User: The target is a bacterial GAF domain-containing protein: MNSAFENKLNGMLYSLLSWDQLAAFWTRLDTDAAWYLYAVGEAVPTQPASSEQVKTFVREIDLLLRRDHDESYCGIVYADDVNQPTFVKIYDPNNLGVSCGSSKVAILPGWVMSQVPPVDLKPLVVPASRKRWWQSLVGAQ
The starting antibody Fv is: VH: EVKLQESGGGLVQPGGSLKLSCATSGFTFSSYNMYWVRQTPEKRLEWVAYISKGSSLTYYPDTVKGRFTISRDNAKNTLYLQMSRLKSEDTAMYYCARANIQYGMDYWGQGTTVTVSS VL: DIVLTQSPSSLSASLGDTITITCHASQNVNNLLSWYQQKPGNIPKLLIYKASSLFTGVPSRFSGSGSGTGFTLTISSLQPEDIATYYCQQEFSFPVTFGGGTKLEIK

Structure prediction before any mutation:
Amino acid sequence: MNSAFENKLNGMLYSLLSWDQLAAFWTRLDTDAAWYLYAVGEAVPTQPASSEQVKTFVREIDLLLRRDHDESYCGIVYADDVNQPTFVKIYDPNNLGVSCGSSKVAILPGWVMSQVPPVDLKPLVVPASRKRWWQSLVGAQ
Amino acid sequence: EVKLQESGGGLVQPGGSLKLSCATSGFTFSSYNMYWVRQTPEKRLEWVAYISKGSSLTYYPDTVKGRFTISRDNAKNTLYLQMSRLKSEDTAMYYCARANIQYGMDYWGQGTTVTVSS
Amino acid sequence: DIVLTQSPSSLSASLGDTITITCHASQNVNNLLSWYQQKPGNIPKLLIYKASSLFTGVPSRFSGSGSGTGFTLTISSLQPEDIATYYCQQEFSFPVTFGGGTKLEIK
Repeated sequence: MNSAFENKLNGMLYSLLSWDQLAAFWTRLDTDAAWYLYAVGEAVPTQPASSEQVKTFVREIDLLLRRDHDESYCGIVYADDVNQPTFVKIYDPNNLGVSCGSSKVAILPGWVMSQVPPVDLKPLVVPASRKRWWQSLVGAQ
Repeated sequence: EVKLQESGGGLVQPGGSLKLSCATSGFTFSSYNMYWVRQTPEKRLEWVAYISKGSSLTYYPDTVKGRFTISRDNAKNTLYLQMSRLKSEDTAMYYCARANIQYGMDYWGQGTTVTVSS
Repeated sequence: DIVLTQSPSSLSASLGDTITITCHASQNVNNLLSWYQQKPGNIPKLLIYKASSLFTGVPSRFSGSGSGTGFTLTISSLQPEDIATYYCQQEFSFPVTFGGGTKLEIK
């Protein structure tokens, strides 16, 4: 039996294909809702983030993705509902190249925003720069 | 009762600047994202700017990016639009609108007119 | 940019008629399409959100349908107060864009 988190993670999710769609998507995300913010490979959150933490995360993750996924398209952010999201899966553009395309261990997201409590996804490798980036966000509380 | 009231419009020459204000009441301003939208003399509606409730996100169409700056003062329940390097095509009625996550632009202000002419 | 093309640009109809206005999006906007009414000399007011949902206080003679790229606004049992210009609007992708409007007159 899978947790509610795993059911969302493995369920039907829809890609935000363009940066303009992603920008518009952020305007529909309810930052006052109870969001768990989970950086895969870091401590699994046991409580929802504050609204200020959610707003900060959205701003900083948007900047990070645009900087590091320097393409004319997005395609690395997925949501359960593009209109009223309750679950958002975000791939790390710098961790896509680590995963070999011909022989697959499932590629894990870099980050998850979830209205249900997350479970540990147990990644094998987390880049030091991503650990520092995340620590600066959670330490800024 | 939700109320939005714009002010600060007027006649300016090309290259000039104006700052628009939108005073709000009847709702918790700090809990809502906000838009500026303009209506041209030809009656076309054009989105101009977006700001999130904490000012952490701002967005602009390419037609005004770099010339217009949206801002807000949540303590004063007021939204602003700083307009610089104005062009004749910026002539319009400027509305502020409340952004509701469920409904979109659910309440609009009365508008303030900006006329840019030489 | 997603272009919204409204049809017709204007129409004239009689009291009690049922009319339809169409809005075609140049790209998929899912169901994130709204309809606004602007009566002469007044500000725009929200009628329909998410393609088919009526905003608070809007009479049930207004209805919306469609998804993806094709949308319609239907007004049944036309009343004198329905004289207005009607605009569609999408917010699925930036820039937020509006249709060119449809001016409704009652003869």
Where do they meet?

Model: The site spans target residues S18 to D32, a helical stretch from K55 to R66, and the loop V82 to Q84. Numbering runs sequentially along each chain, not by an antibody scheme. All structures and binding outcomes here come from computation, with nothing measured.

User: What does heavy Y50F + heavy Y59S + light F92Y do?

Model: Predicted binding is reduced. Heavy F50 still rests on target T27, and light Y92 adds target V82 to its Q21 contact. Heavy S59, however, no longer reaches target A23 and T27, so losing that ring is a plausible cause.

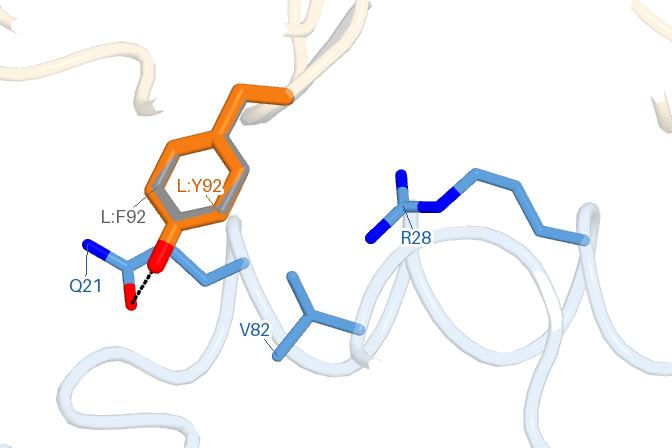
Light F92Y near target Q21, R28 and V82, with the old side chain gray, the new one orange and target residues blue. Dashes in these pictures mark polar contacts in a single prediction; the text follows the consensus of the predictions, so the two can differ.

User: How about light S93Y + light F94L?

Model: Predicted binding is essentially unchanged. Light Y93 gains a hydrogen bond to target Q21 and packs against D20. Light L94 keeps the backbone hydrogen bond with target D20 but covers only A23 and A24, giving up packing on D20 and T27. Gains and losses may cancel, and the starting design remains the current lead.

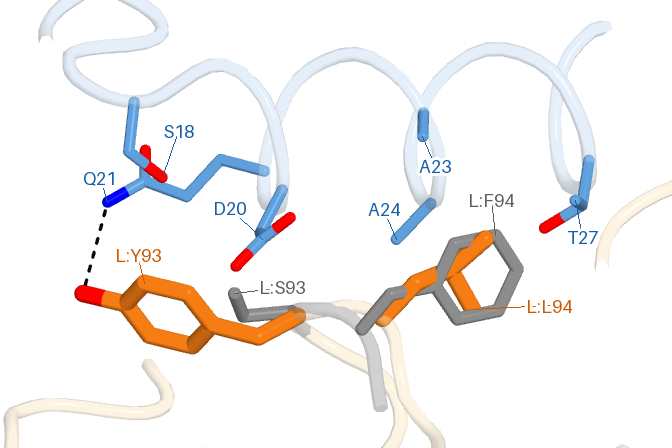
Light S93Y + light F94L beside target D20, Q21, A23 and A24.

User: And heavy I101P + light N30S?

Model: This design underperforms in silico. Heavy I101 lies against target R28 and D30, whereas proline only grazes R28. Light 30 hardly meets target V82 in either form, which points toward the proline.

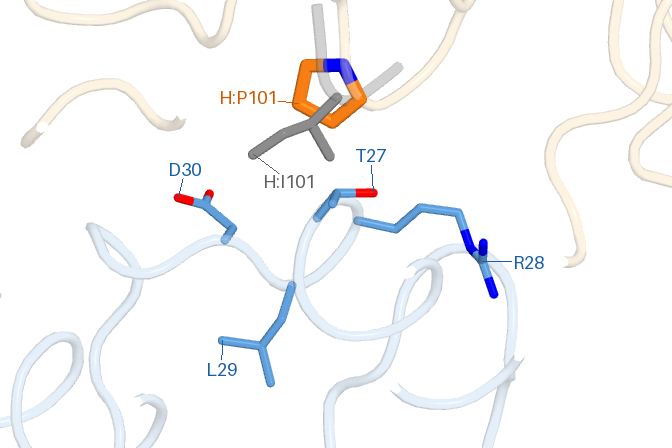
Heavy I101P beside target R28 and D30.

User: What about heavy Y50F + light K50S + light F94Y?

Model: Predicted affinity stays about level. Both aromatic swaps preserve their contacts, and light K50 has only a faint touch on target Q84 to lose. The heavy Y50 hydroxyl seems dispensable. The current lead stays.

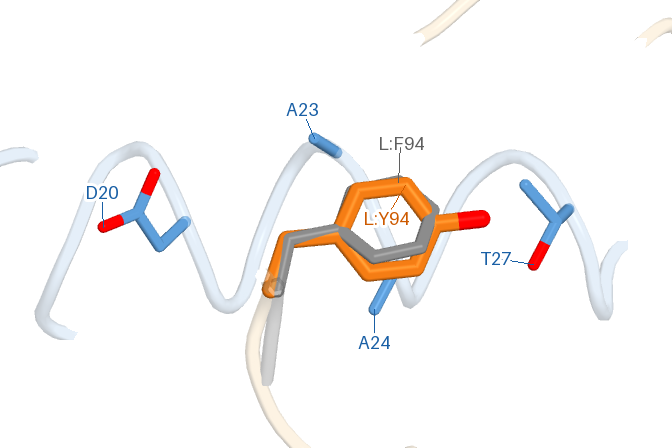
Light F94Y beside target D20, A23, A24 and T27.

User: How does heavy K53N + heavy Y59W fare?

Model: It outperforms the start in silico and becomes the current lead. Heavy 53 trades a salt bridge with target D32 for a hydrogen bond to K55. Heavy W59 keeps target A23 and T27 and adds W26. The broader ring may supply the gain, though the changes are not tested separately.

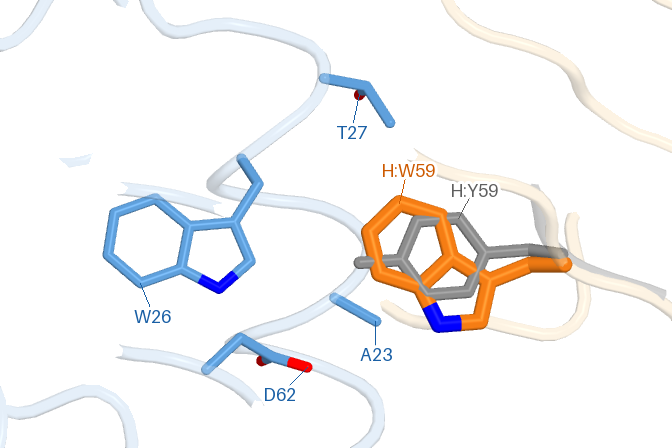
Heavy Y59W beside target A23, W26 and T27.

User: What happens with light F92G + light S93P?

Model: Predicted binding drops sharply, and the complex cannot be placed reliably. In the current lead, both residues touch target Q21, and light F92 also meets V82. Glycine removes a ring and proline constrains the backbone, so either could unsettle CDR-L3.

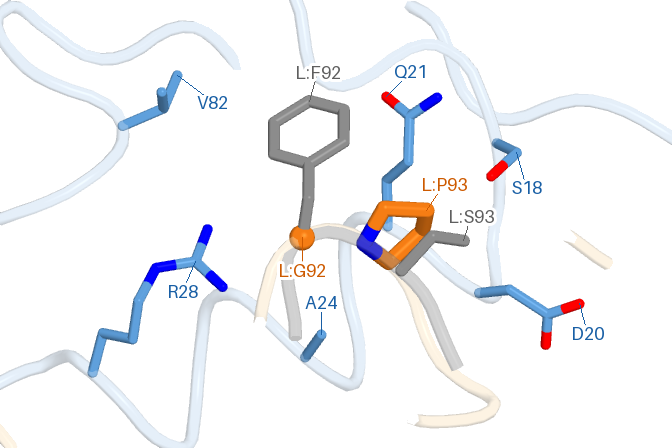
Light F92G + light S93P, overlaid on the earlier pose, near target Q21 and V82.

User: And heavy N33H + heavy W59I?

Model: The pair is computed to be strongly unfavorable, with no dependable binding pose. Isoleucine probably cannot replace tryptophan across target A23, W26 and T27. Histidine might also crowd target T27, which heavy N33 only brushes.

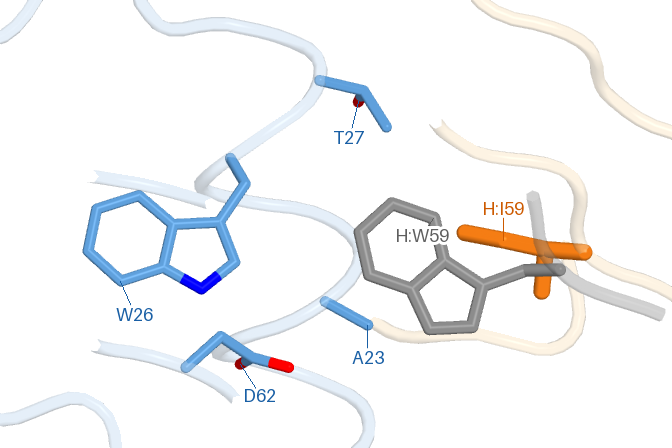
Heavy W59I near target A23, W26 and T27.

User: What about heavy Y50E + light F94H?

Model: Predicted affinity is far lower, and the pose is again uncertain. Both original rings lie against target T27, with light F94 also covering D20, A23 and A24. A charge and a more polar ring may suit this partly nonpolar surface poorly.

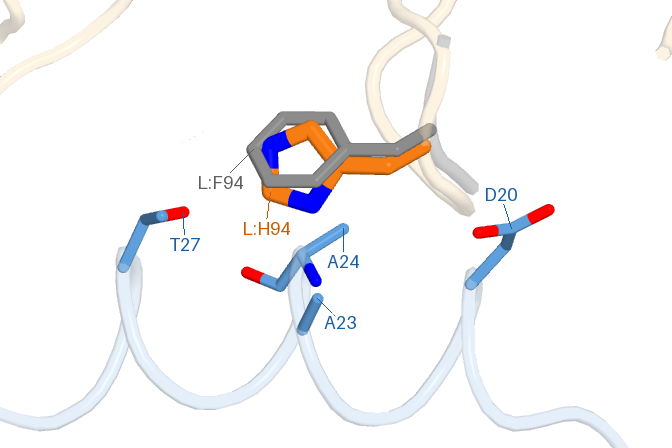
Light F94H, overlaid on the earlier pose, near target D20, A23, A24 and T27.

User: How about heavy S56E + light E91D?

Model: Predicted binding is improved, making this the current lead. Serine at heavy 56 meets only target R59, while glutamate reaches K55 too. An acid plausibly suits these basic neighbors, although no salt bridge appears. Light D91 retains the backbone hydrogen bond to target R28.

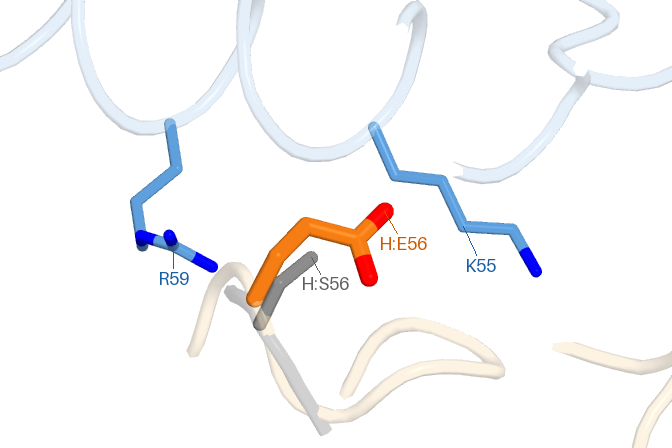
Heavy S56E beside target K55 and R59.

User: What does heavy N53K + light L32N + light F94L do?

Model: Predicted affinity is higher, and all three changes enter the current lead. Heavy N53 now makes only glancing contacts, and lysine restores the salt bridge with target D32. Light 32 exchanges packing on target R28 and N83 for a hydrogen bond to N83. Light L94 again covers less than phenylalanine, so the polar contacts may explain the gain.

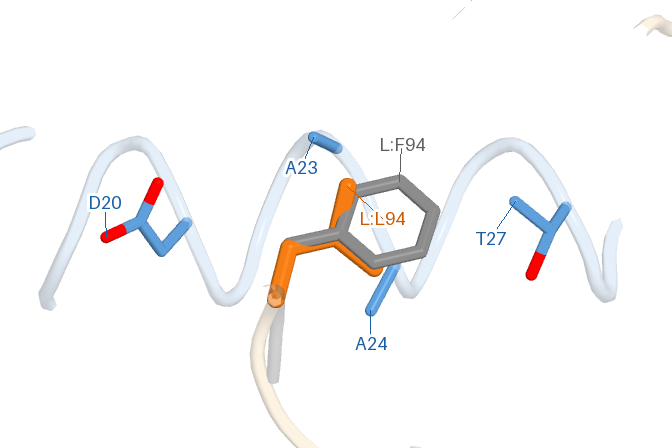
Light F94L beside target D20, A23, A24 and T27.

User: And heavy I101P + light N32F?

Model: These changes are expected to hurt binding. Proline again gives up the packing on target R28 and D30. Light F32 lies against target R28, V82 and N83, but light 31 and 32 both lose their hydrogen bonds to N83. The added bulk apparently does not compensate.

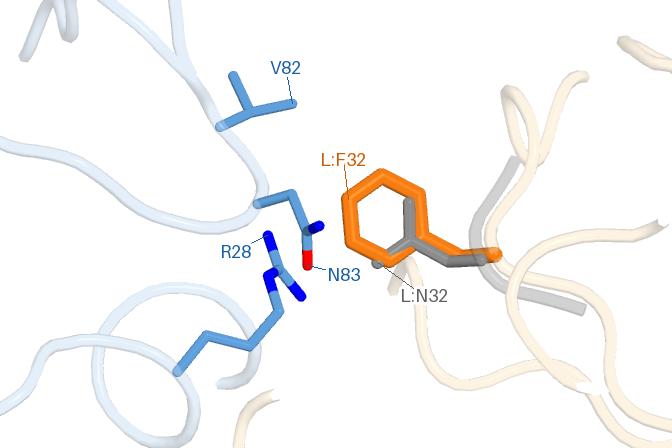
Light N32F beside target R28, V82 and N83.

User: How does heavy K53R + light D91L fare?

Model: It underperforms the current lead in silico. Arginine keeps the salt bridge with target D32 and adds hydrogen bonds to T31 and S51, but brings its positive charge close to K55. Light L91 keeps the backbone bond to target R28 while removing a negative charge nearby. Either electrostatic shift could be responsible.

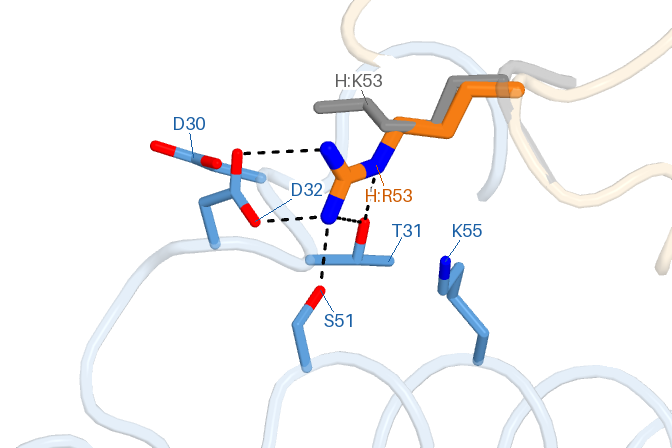
Heavy K53R among target T31, D32, S51 and K55.

User: What about heavy E56D + heavy I101T?

Model: Predicted affinity is lower, even though heavy D56 forms a salt bridge with target R59. Heavy T101 holds target R28 but loses D30, and heavy L57 slips off target V58. The lost packing may outweigh the new ion pair.

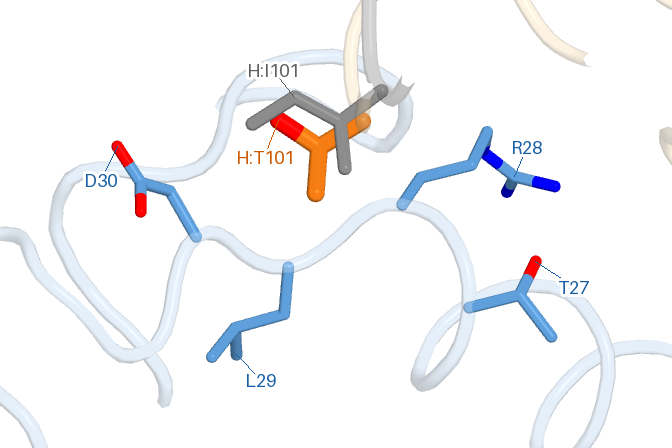
Heavy I101T beside target R28 and D30.

User: How about heavy Y50R + light L94F?

Model: Predicted binding is greatly reduced. Heavy R50 hydrogen-bonds to target T27 in place of the ring's packing, and heavy L57 and W59 lose target V58 and R66, respectively. Light F94 makes the same contacts as leucine, so arginine is the likelier cause.

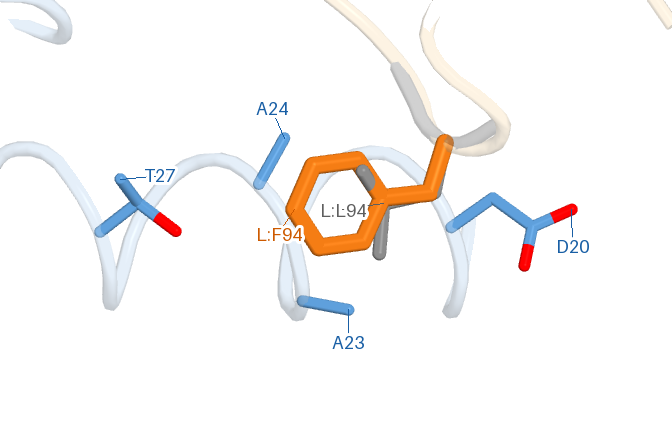
Light L94F beside target D20, A23 and A24.

User: And heavy E56W + heavy L57V + light L94H?

Model: The combination is computed to be highly unfavorable. Heavy W56 still meets target K55 and R59, but without a complementary charge. The shorter heavy V57 loses target W26 and V58. Light H94 keeps leucine's contacts and adds packing on target D20, though it is more polar. Any of the three could contribute.

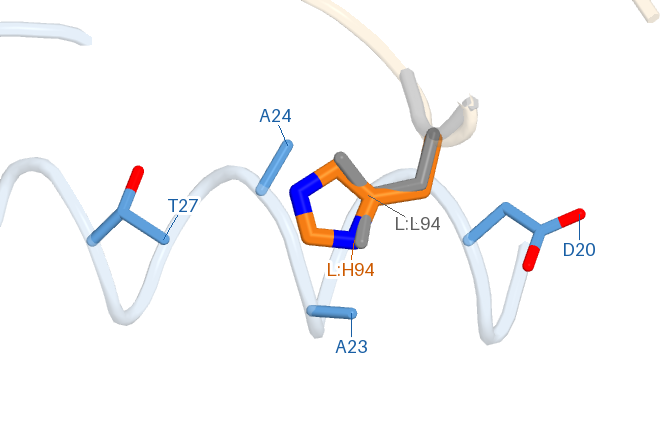
Light L94H beside target D20, A23 and A24.

User: What happens with heavy L57N + light N31Q + light F92Y?

Model: This design is expected to bind less well. Heavy N57 only skims target W26 and V58, a greasy pair that probably prefers leucine. Light Q31 loses the hydrogen bond to target N83, while light Y92 keeps the Q21 contact.

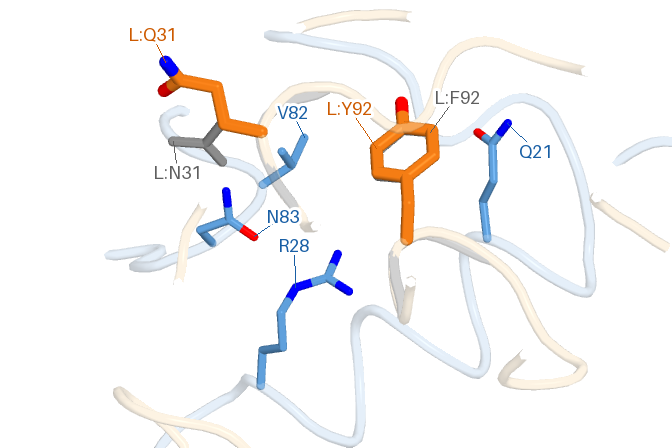
Light N31Q + light F92Y near target Q21, V82 and N83.

User: What does heavy E56S + heavy W59Y + light L94F do?

Model: Predicted affinity falls steeply. Heavy 56 and 53 both lose target K55, and heavy Y59 keeps target A23 but not R66. Light F94 regains packing on target D20 and T27, so the heavy-chain reversions look more costly.

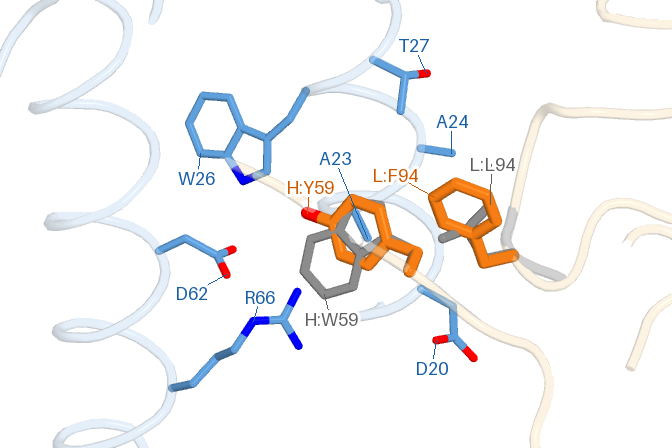
Heavy W59Y + light L94F near target D20, A23, T27 and R66.

User: Which design comes out best?

Model: The current lead, with heavy S56E + heavy Y59W + light L32N + light E91D + light F94L, far outperforms the start in silico and has a confidently modelled interface: VH: EVKLQESGGGLVQPGGSLKLSCATSGFTFSSYNMYWVRQTPEKRLEWVAYISKGSELTWYPDTVKGRFTISRDNAKNTLYLQMSRLKSEDTAMYYCARANIQYGMDYWGQGTTVTVSS VL: DIVLTQSPSSLSASLGDTITITCHASQNVNNNLSWYQQKPGNIPKLLIYKASSLFTGVPSRFSGSGSGTGFTLTISSLQPEDIATYYCQQDFSLPVTFGGGTKLEIK

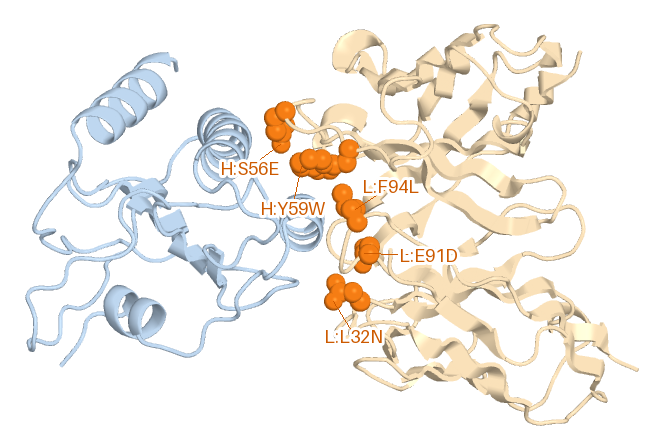
The whole final complex, with the target pale blue, the binder pale orange and side chains that differ from the start as orange spheres.

User: So what does this target want from a binder?

Model: The predictions favor nonpolar packing bordered by well-placed polar groups, though every design combines changes, so individual preferences are inferred. The packing comes from an aromatic ring at heavy 50 on target T27, tryptophan at heavy 59 by target A23 and R66, leucine at heavy 57 on target W26 and V58, and isoleucine at heavy 101 on target R28 and D30. Light F92 rests on target Q21. Light 94 bonds to target D20 through its backbone and covers A23 and A24, with leucine in the best design and phenylalanine or tyrosine tolerated in earlier backgrounds.

Around these, the predictions favor lysine at heavy 53 for target D32, glutamate at heavy 56 beside target K55 and R59, aspartate at light 91 near target R28, and asparagines at light 31 and 32 for target N83. They argue against a charge at heavy 50, smaller residues at heavy 57, 59 or 101, histidine at light 94, and a glycine-proline pair at light 92 and 93. An extra hydrogen bond or salt bridge does not appear to make up for lost packing at the heavy-chain positions.